# Side-chain replacements in a nanobody against a DUF5659 protein

The target is a DUF5659 domain-containing protein from the Microgenomates group.

Target sequence: MQNSDGESMKNIMPQEYKTKDLGESAALICKSARLLRLERQFDFFWFVFSDKKFCQKITDDYWYGELLVNAKSYQNALRTLKDRLFAQNQ

Starting nanobody, numbered sequentially along the chain: QVQLVETGGGLVQPGGSLKLSCAASGSTSSITVMGWYRQAPGKQRELVATMLGSGGPYSEDSVKGRFTISRDNAKNTVYLQMNSLKPEDTAVYYCNAWDPIDPDANYWGQGTQVTVSS

Folding the sequences together gives this model.
């Protein structure tokens, strides 16, 4: 049980979905999953999304090869994520 | 700033129906997605249904076929039609509005209680 204030707001949110895969993350964004933050892990970043069950359905379709997204939206999502990774390394 | 106001909650018998509404006001141009969450006593808040940006409605498996989300863009309002209600649906239902890529664009309503009990 966790009820601390401040940083603990993350602890009372729905379960989170983490991935380091850029392509999967862009697909999640195209399907309106909510990117919460990038978390630094020593030598890489996690893309952290809200609502684990929602994300899992999208990512299952993505990896199975069944997910359809608008091509321009996907390219825009990829660009935005790359820009955010670059900003985090500044 | 965006304000979200939920209405339509209440007490209903099993098998009954309710329609929740969430009206958004303020700087709504920053909102891309609107959806409904619920939180039952002692449980984590969970996503129930959302209007996907380009993909249309989504509902969790536990409510699929019973709950339908819809959106009136002219009114910046989303609705949750809840049919065949079960005691397990008892929870506070929250409206949430967000942008998928911008974590600062995240707004919650106050919640509306739905109680399904005989």
């Amino acid at each position: 049980m966790q009820n601390s204030d401040g940083e603990s707001m993350k602890n009372i949110m729905p379960q989170e979905y983490k991935t380091k895969d850029l392509g999967e993350s862009a697909a999640l964004i195209c399907k309106s999953a909510r990117l919460l933050r990038l978390e630094r892990q020593f030598d890489f970043f996690w893309f952290v999304f809200s609502d684990k069950k929602f994300c899992q359905k999208i990512t299952d379709d993505y990896w199975y090869g069944e997910l359809l997204v608008n091509a321009k939206s996907y390219q825009n999502a990829l660009r935005t994520l790359k820009d955010r990774l670059f900003a985090q390394n500044q | 700033q965006v304000q979200l106001v939920e209405t339509g909650g209440g007490l209903v018998q099993p098998g009954g129906s309710l329609k929740l509404s969430c009206a958004a006001s303020g700087s709504t141009s920053s909102i891309t997605v609107m959806g409904w969450y619920r939180q039952a006593p002692g449980k984590q808040r969970e996503l129930v249904a959302t209007m996907l940006g380009s993909g249309g409605p989504y509902s969790e498996d536990s409510v699929k076929g019973r709950f339908t989300i819809s959106r009136d863009n002219a009114k910046n309002t989303v609705y949750l039609q809840m049919n065949s209600l079960k005691p397990e649906d008892t929870a506070v239902y929250y409206c949430n509005a967000w942008d998928p890529i911008d974590p600062d664009a995240n707004y919650w309503g106050q919640g509306t209680q739905v109680t399904v009990s005989s």

Every structure and binding effect described here was computed, not measured.

## 1. Asp102 to Thr

Replacing Asp102 with Thr in the nanobody's CDR3 made the modelled interaction weaker. The change removed a negative charge, but neither this design nor the starting sequence could be placed reliably on the target, so no contact explained the loss.

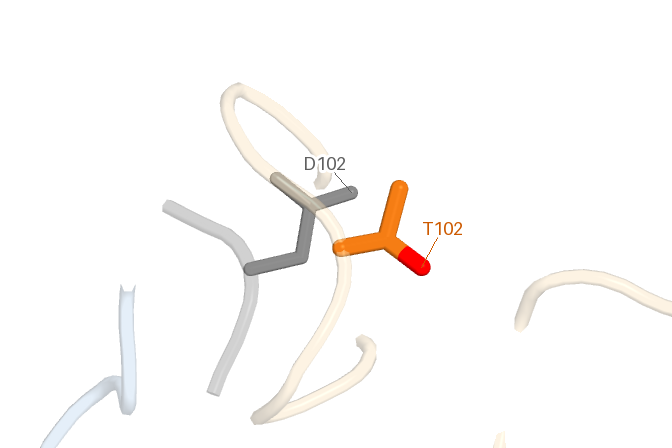
Asp102 to Thr, with the old binder overlaid on the new pose and no target residue close enough to draw (in close-ups, old side chains are gray, new ones orange and target residues blue). These views use one predicted model apiece and draw its polar contacts as dashes; the text goes by what most predictions agree on, which may be fewer bonds.

## 2. Tyr58 to Leu

With Leu in place of Tyr58 in CDR2, the modelled interaction weakened. Leucine kept hydrophobic bulk without the aromatic ring or hydroxyl. The binding position remained uncertain, leaving the cause open.

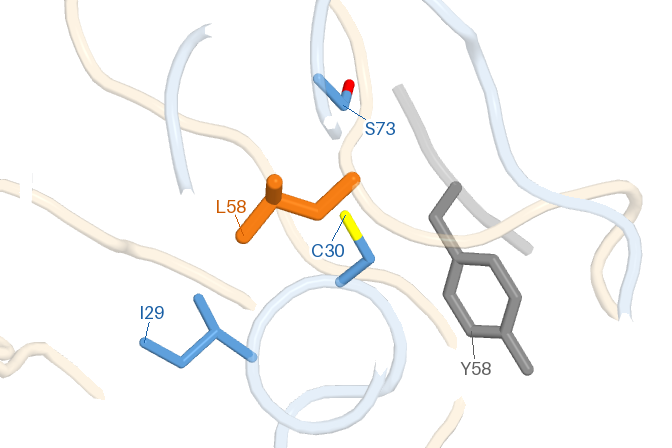
Tyr58 to Leu near target Ile29, Cys30 and Ser73, with the old binder overlaid on the new pose.

## 3. Asp102 to Asn

Changing Asp102 to Asn left the modelled interaction about the same, and the parent sequence was kept. There were still no dependable contacts. Since asparagine is a neutral near-copy of aspartate, shape may have mattered more than charge here.

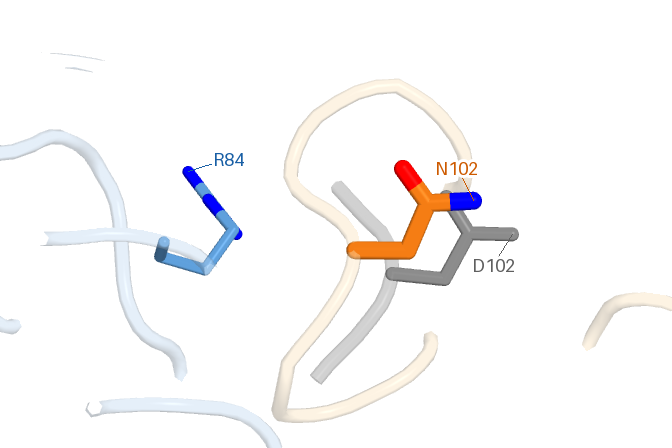
Asp102 to Asn beside target Arg84.

## 4. Tyr58 to Ala

Trimming Tyr58 to Ala gave a weaker modelled interaction. Like leucine, alanine lacked the ring and hydroxyl, though without a settled pose neither loss could be tied to a target residue.

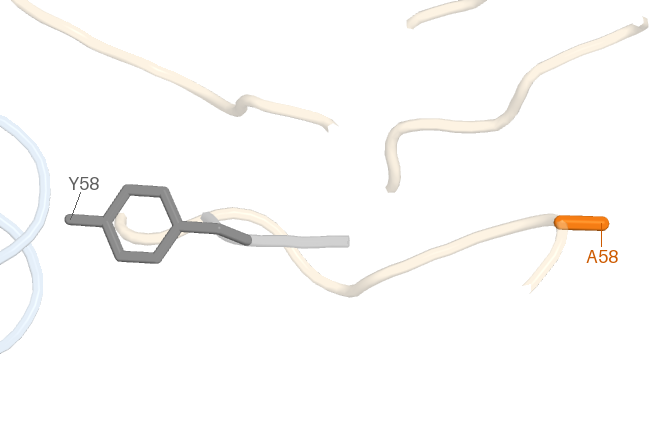
Tyr58 to Ala, with the old binder overlaid on the new pose and no target residue within drawing range.

## 5. Pro100 to Val

The replacement of Pro100 with Val in CDR3 weakened the modelled interaction. Proline restricts the backbone, so valine may have loosened the loop, but the placement was too uncertain to check this.

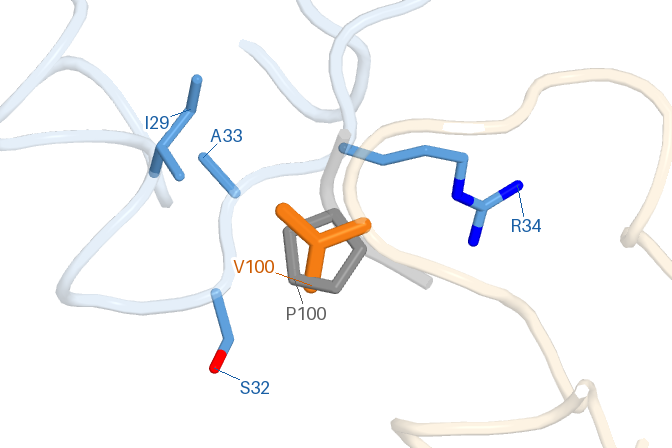
Pro100 to Val with target Ile29, Ser32, Ala33 and Arg34.

## 6. Asp102 to Gln

When Asp102 became Gln, the modelled interaction got weaker, again with no reliable contacts. Longer glutamine and branched threonine had both fared worse than asparagine, suggesting a preference for aspartate's geometry.

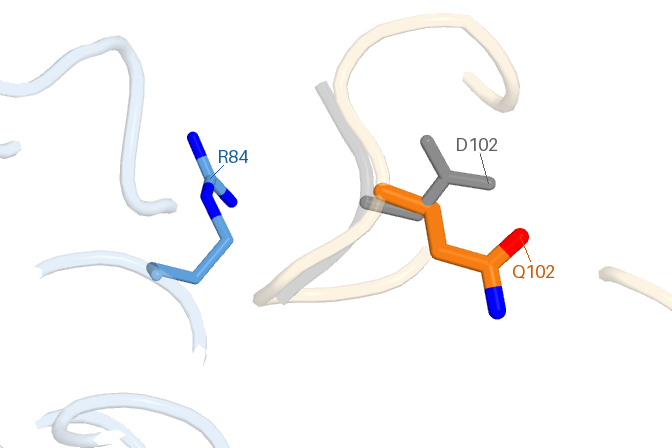
Asp102 to Gln beside target Arg84.

## 7. Val33 to His

Swapping Val33 for His in CDR1 led to a weaker modelled interaction. A small hydrophobic group became a larger polar ring, but the unresolved binding position gave no evidence on which property mattered.

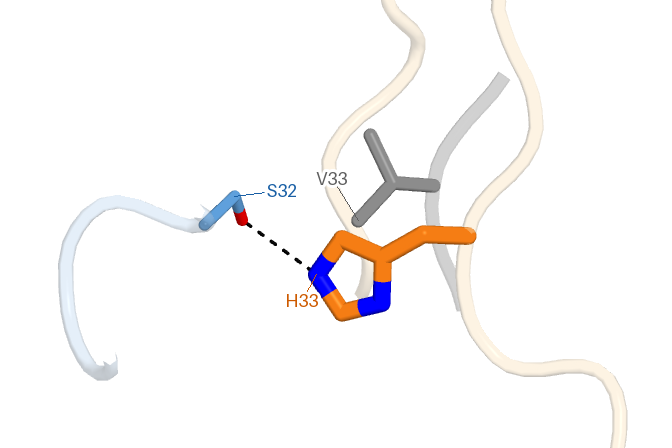
Val33 to His next to target Ser32.

## 8. Tyr58 to Gln

Tyr58 to Gln weakened the modelled interaction, and the pose stayed uncertain. Hydrophobic, small and polar replacements had now all fallen short, hinting that tyrosine's ring was useful. The starting design remained the parent sequence.

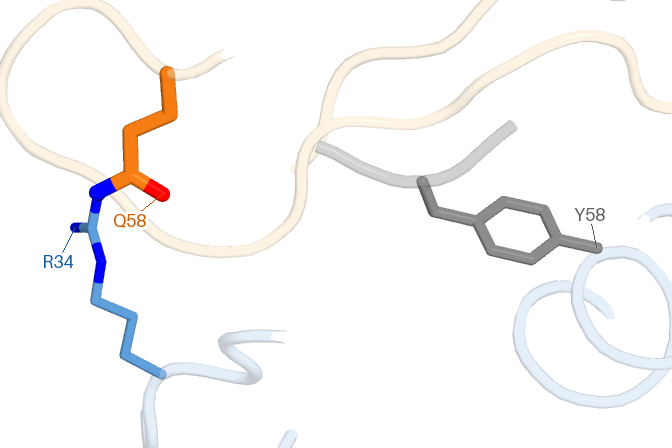
Tyr58 to Gln near target Arg34, with the old binder overlaid on the new pose.

## 9. Asn106 to Asp

Replacing Asn106 with Asp in CDR3 made the modelled interaction stronger. Whereas the parent sequence had no dependable placement, this design had one, with Asp106 forming a salt bridge to Arg34 in a target loop. The two side chains are nearly identical in shape, so the new negative charge probably helped anchor the nanobody. This became the parent sequence.

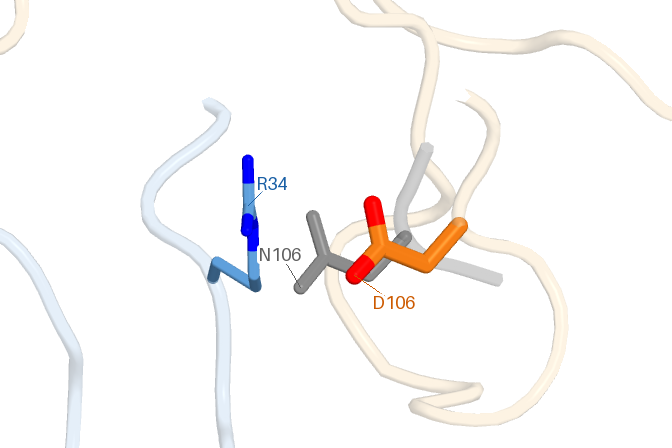
Asn106 to Asp with target Arg34.

## 10. Ile101 to Asn

With Ile101 changed to Asn in CDR3, the modelled interaction became much weaker. Isoleucine had rested against Ile29 and Thr80 on the target's helices, while its backbone hydrogen-bonded to target Arg84. With asparagine, the nanobody lost its defined position. A polar amide was probably a poor match for this largely hydrophobic patch.

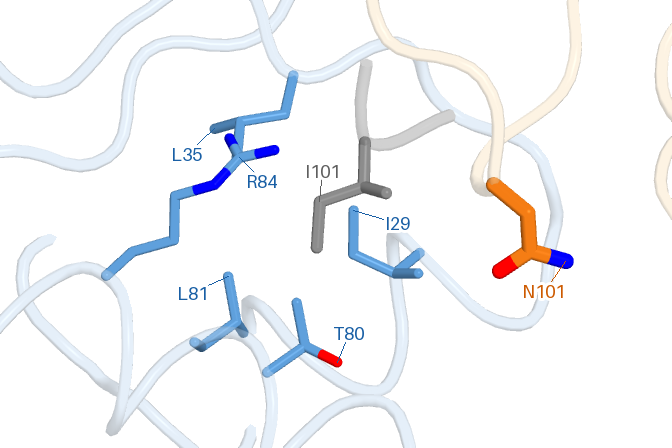
Ile101 to Asn, overlaid on the earlier design's pose, with target Ile29, Leu35, Thr80, Leu81 and Arg84.

## 11. Asn96 to Tyr

The modelled interaction weakened sharply when Asn96, at the base of CDR3, became Tyr. Asparagine had hydrogen-bonded to target Arg34, and no trustworthy pose survived its replacement. The much larger tyrosine may have broken that bond and crowded the arginine.

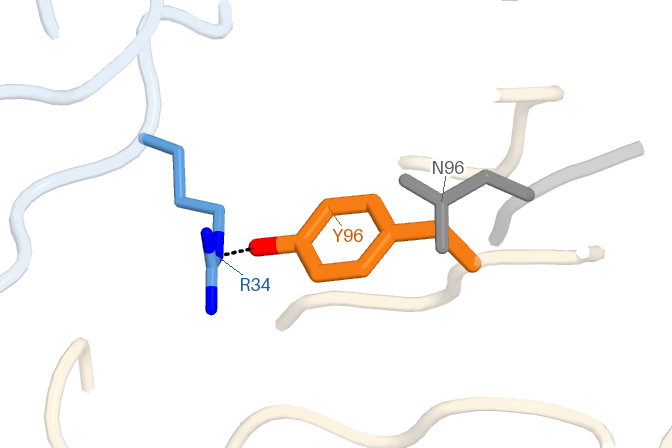
Asn96 to Tyr with target Arg34.

## 12. Pro103 to Phe

Exchanging Pro103 for Phe in CDR3 produced a far weaker modelled interaction. Proline had only grazed target Leu35, Leu36 and Arg84, yet the new design could not be placed reliably. Such light contacts hardly explained the loss; proline may have shaped the loop, or phenylalanine may have been too bulky.

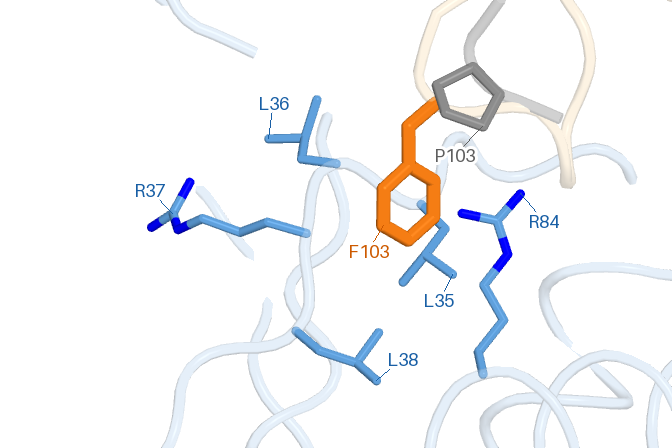
Pro103 to Phe with target Leu35, Leu36, Arg37, Leu38 and Arg84.

## 13. Thr50 to Met

Thr50 to Met in CDR2 strengthened the modelled interaction. Both side chains lay against Phe54 on a target helix, but longer, flexible, nonpolar methionine plausibly fitted the ring better. Elsewhere, nanobody Leu52 gained contact with target Ser32, while nanobody Trp98 lost its hydrogen bond to that serine's backbone. Met50 joined Asp106 in the parent sequence.

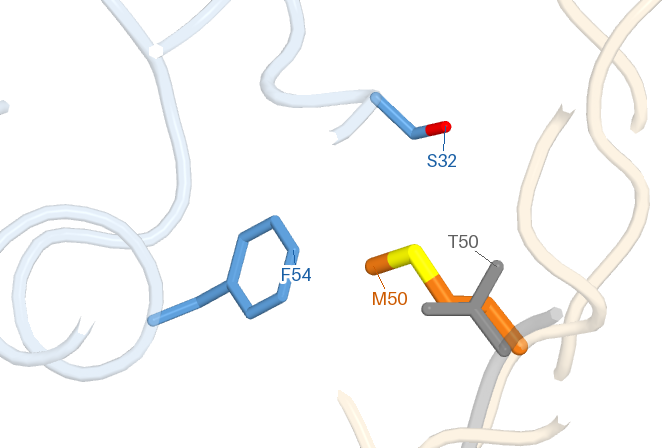
Thr50 to Met with target Ser32 and Phe54.

## 14. Asp106 to Trp

Putting Trp in place of Asp106 made the modelled interaction much weaker. The salt bridge to target Arg34 disappeared, and the nanobody adopted a different pose, with tryptophan against target Asn76 and Arg79. Together with the original neutral asparagine, this suggested that position 106 needed a negative charge.

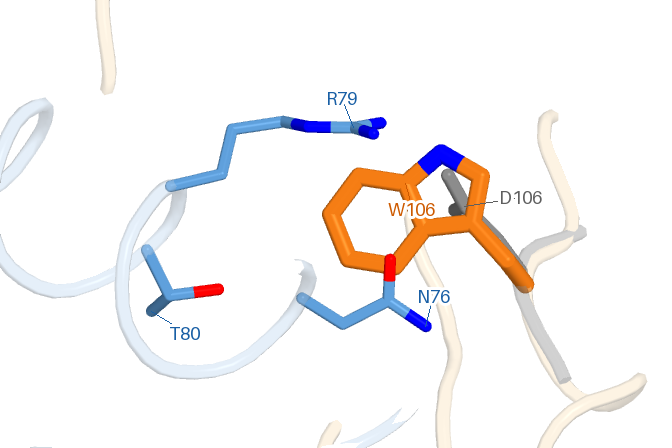
Asp106 to Trp with target Asn76, Arg79 and Thr80, the old binder overlaid on the new pose.

## 15. Ser54 to Asp

After Ser54 in the nanobody's CDR2 was changed to Asp, the modelled interaction was essentially unchanged. Neither side chain made a consistent target contact, so the added charge apparently found no partner. The parent sequence kept serine.

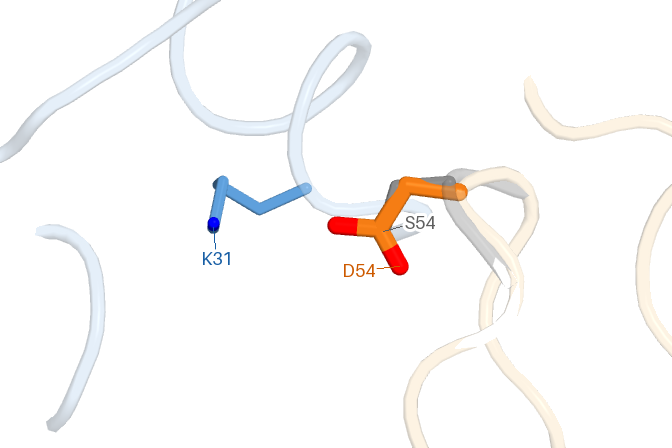
Ser54 to Asp near target Lys31.

## 16. Trp98 to Tyr

Replacing Trp98 with Tyr in CDR3 made the modelled interaction much stronger. Tryptophan had lain against target Arg34. Tyrosine kept that contact and restored the hydrogen bond to the target's Ser32 backbone that had been lost when Met50 arrived. Its smaller ring and hydroxyl probably let it do both jobs.

Other nanobody residues also gained contacts: Tyr58 hydrogen-bonded to target Lys57, Pro100 met target Ile29, and Ile101 reached target Ala77, suggesting a closer overall fit. The replacement was kept.

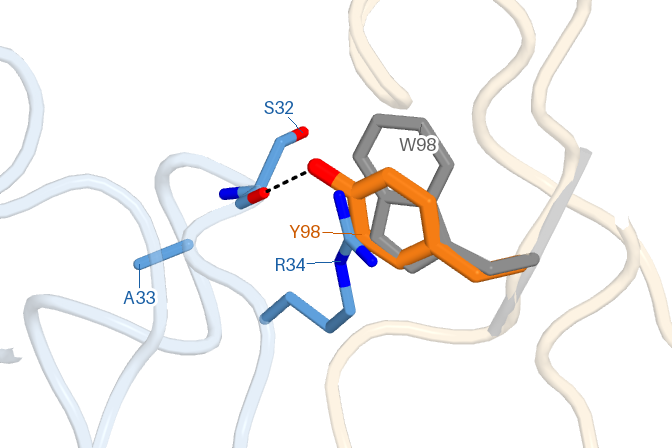
Trp98 to Tyr with target Ser32, Ala33 and Arg34.

## What the predictions favor for this target

The best design combined Met50, Tyr98 and Asp106. Its modelled interaction was much stronger than the starting design's, and its interface was confidently predicted.

Final sequence: QVQLVETGGGLVQPGGSLKLSCAASGSTSSITVMGWYRQAPGKQRELVAMMLGSGGPYSEDSVKGRFTISRDNAKNTVYLQMNSLKPEDTAVYYCNAYDPIDPDADYWGQGTQVTVSS

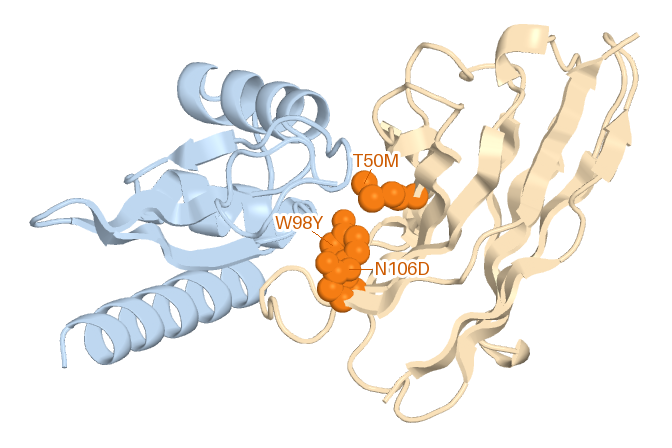
The whole final complex, with the target pale blue, the binder pale orange and side chains that differ from the start as orange spheres.

Target Arg34 was the center of the predicted interface. The predictions favored surrounding it with an acid at nanobody position 106, a compact hydrogen-bonding side chain at 96, and tyrosine at 98, which also reached the target's Ser32 backbone.

Two hydrophobic patches supported this center. Target Phe54 was covered by nanobody Leu47, Met50, Leu52 and Tyr58. Target Ile29, Ala77, Thr80 and Leu81 received nanobody Ile101. The predictions favored nonpolar side chains at 50 and 101, tyrosine at 58, and the CDR3 prolines at 100 and 103.

The nanobody framework contributed too, although these positions were never varied: Tyr37 hydrogen-bonded to target Arg34 and Asp51, Asp61 formed a salt bridge with target Lys57, and Arg45 made a backbone hydrogen bond with target Ile12.

The predictions argued against bulky aromatics at nanobody positions 96, 103 and 106, a polar amide at 101, histidine at 33, and threonine or glutamine at 102. Added negative charge helped at 106, where it had a partner, and brought no predicted gain at 54.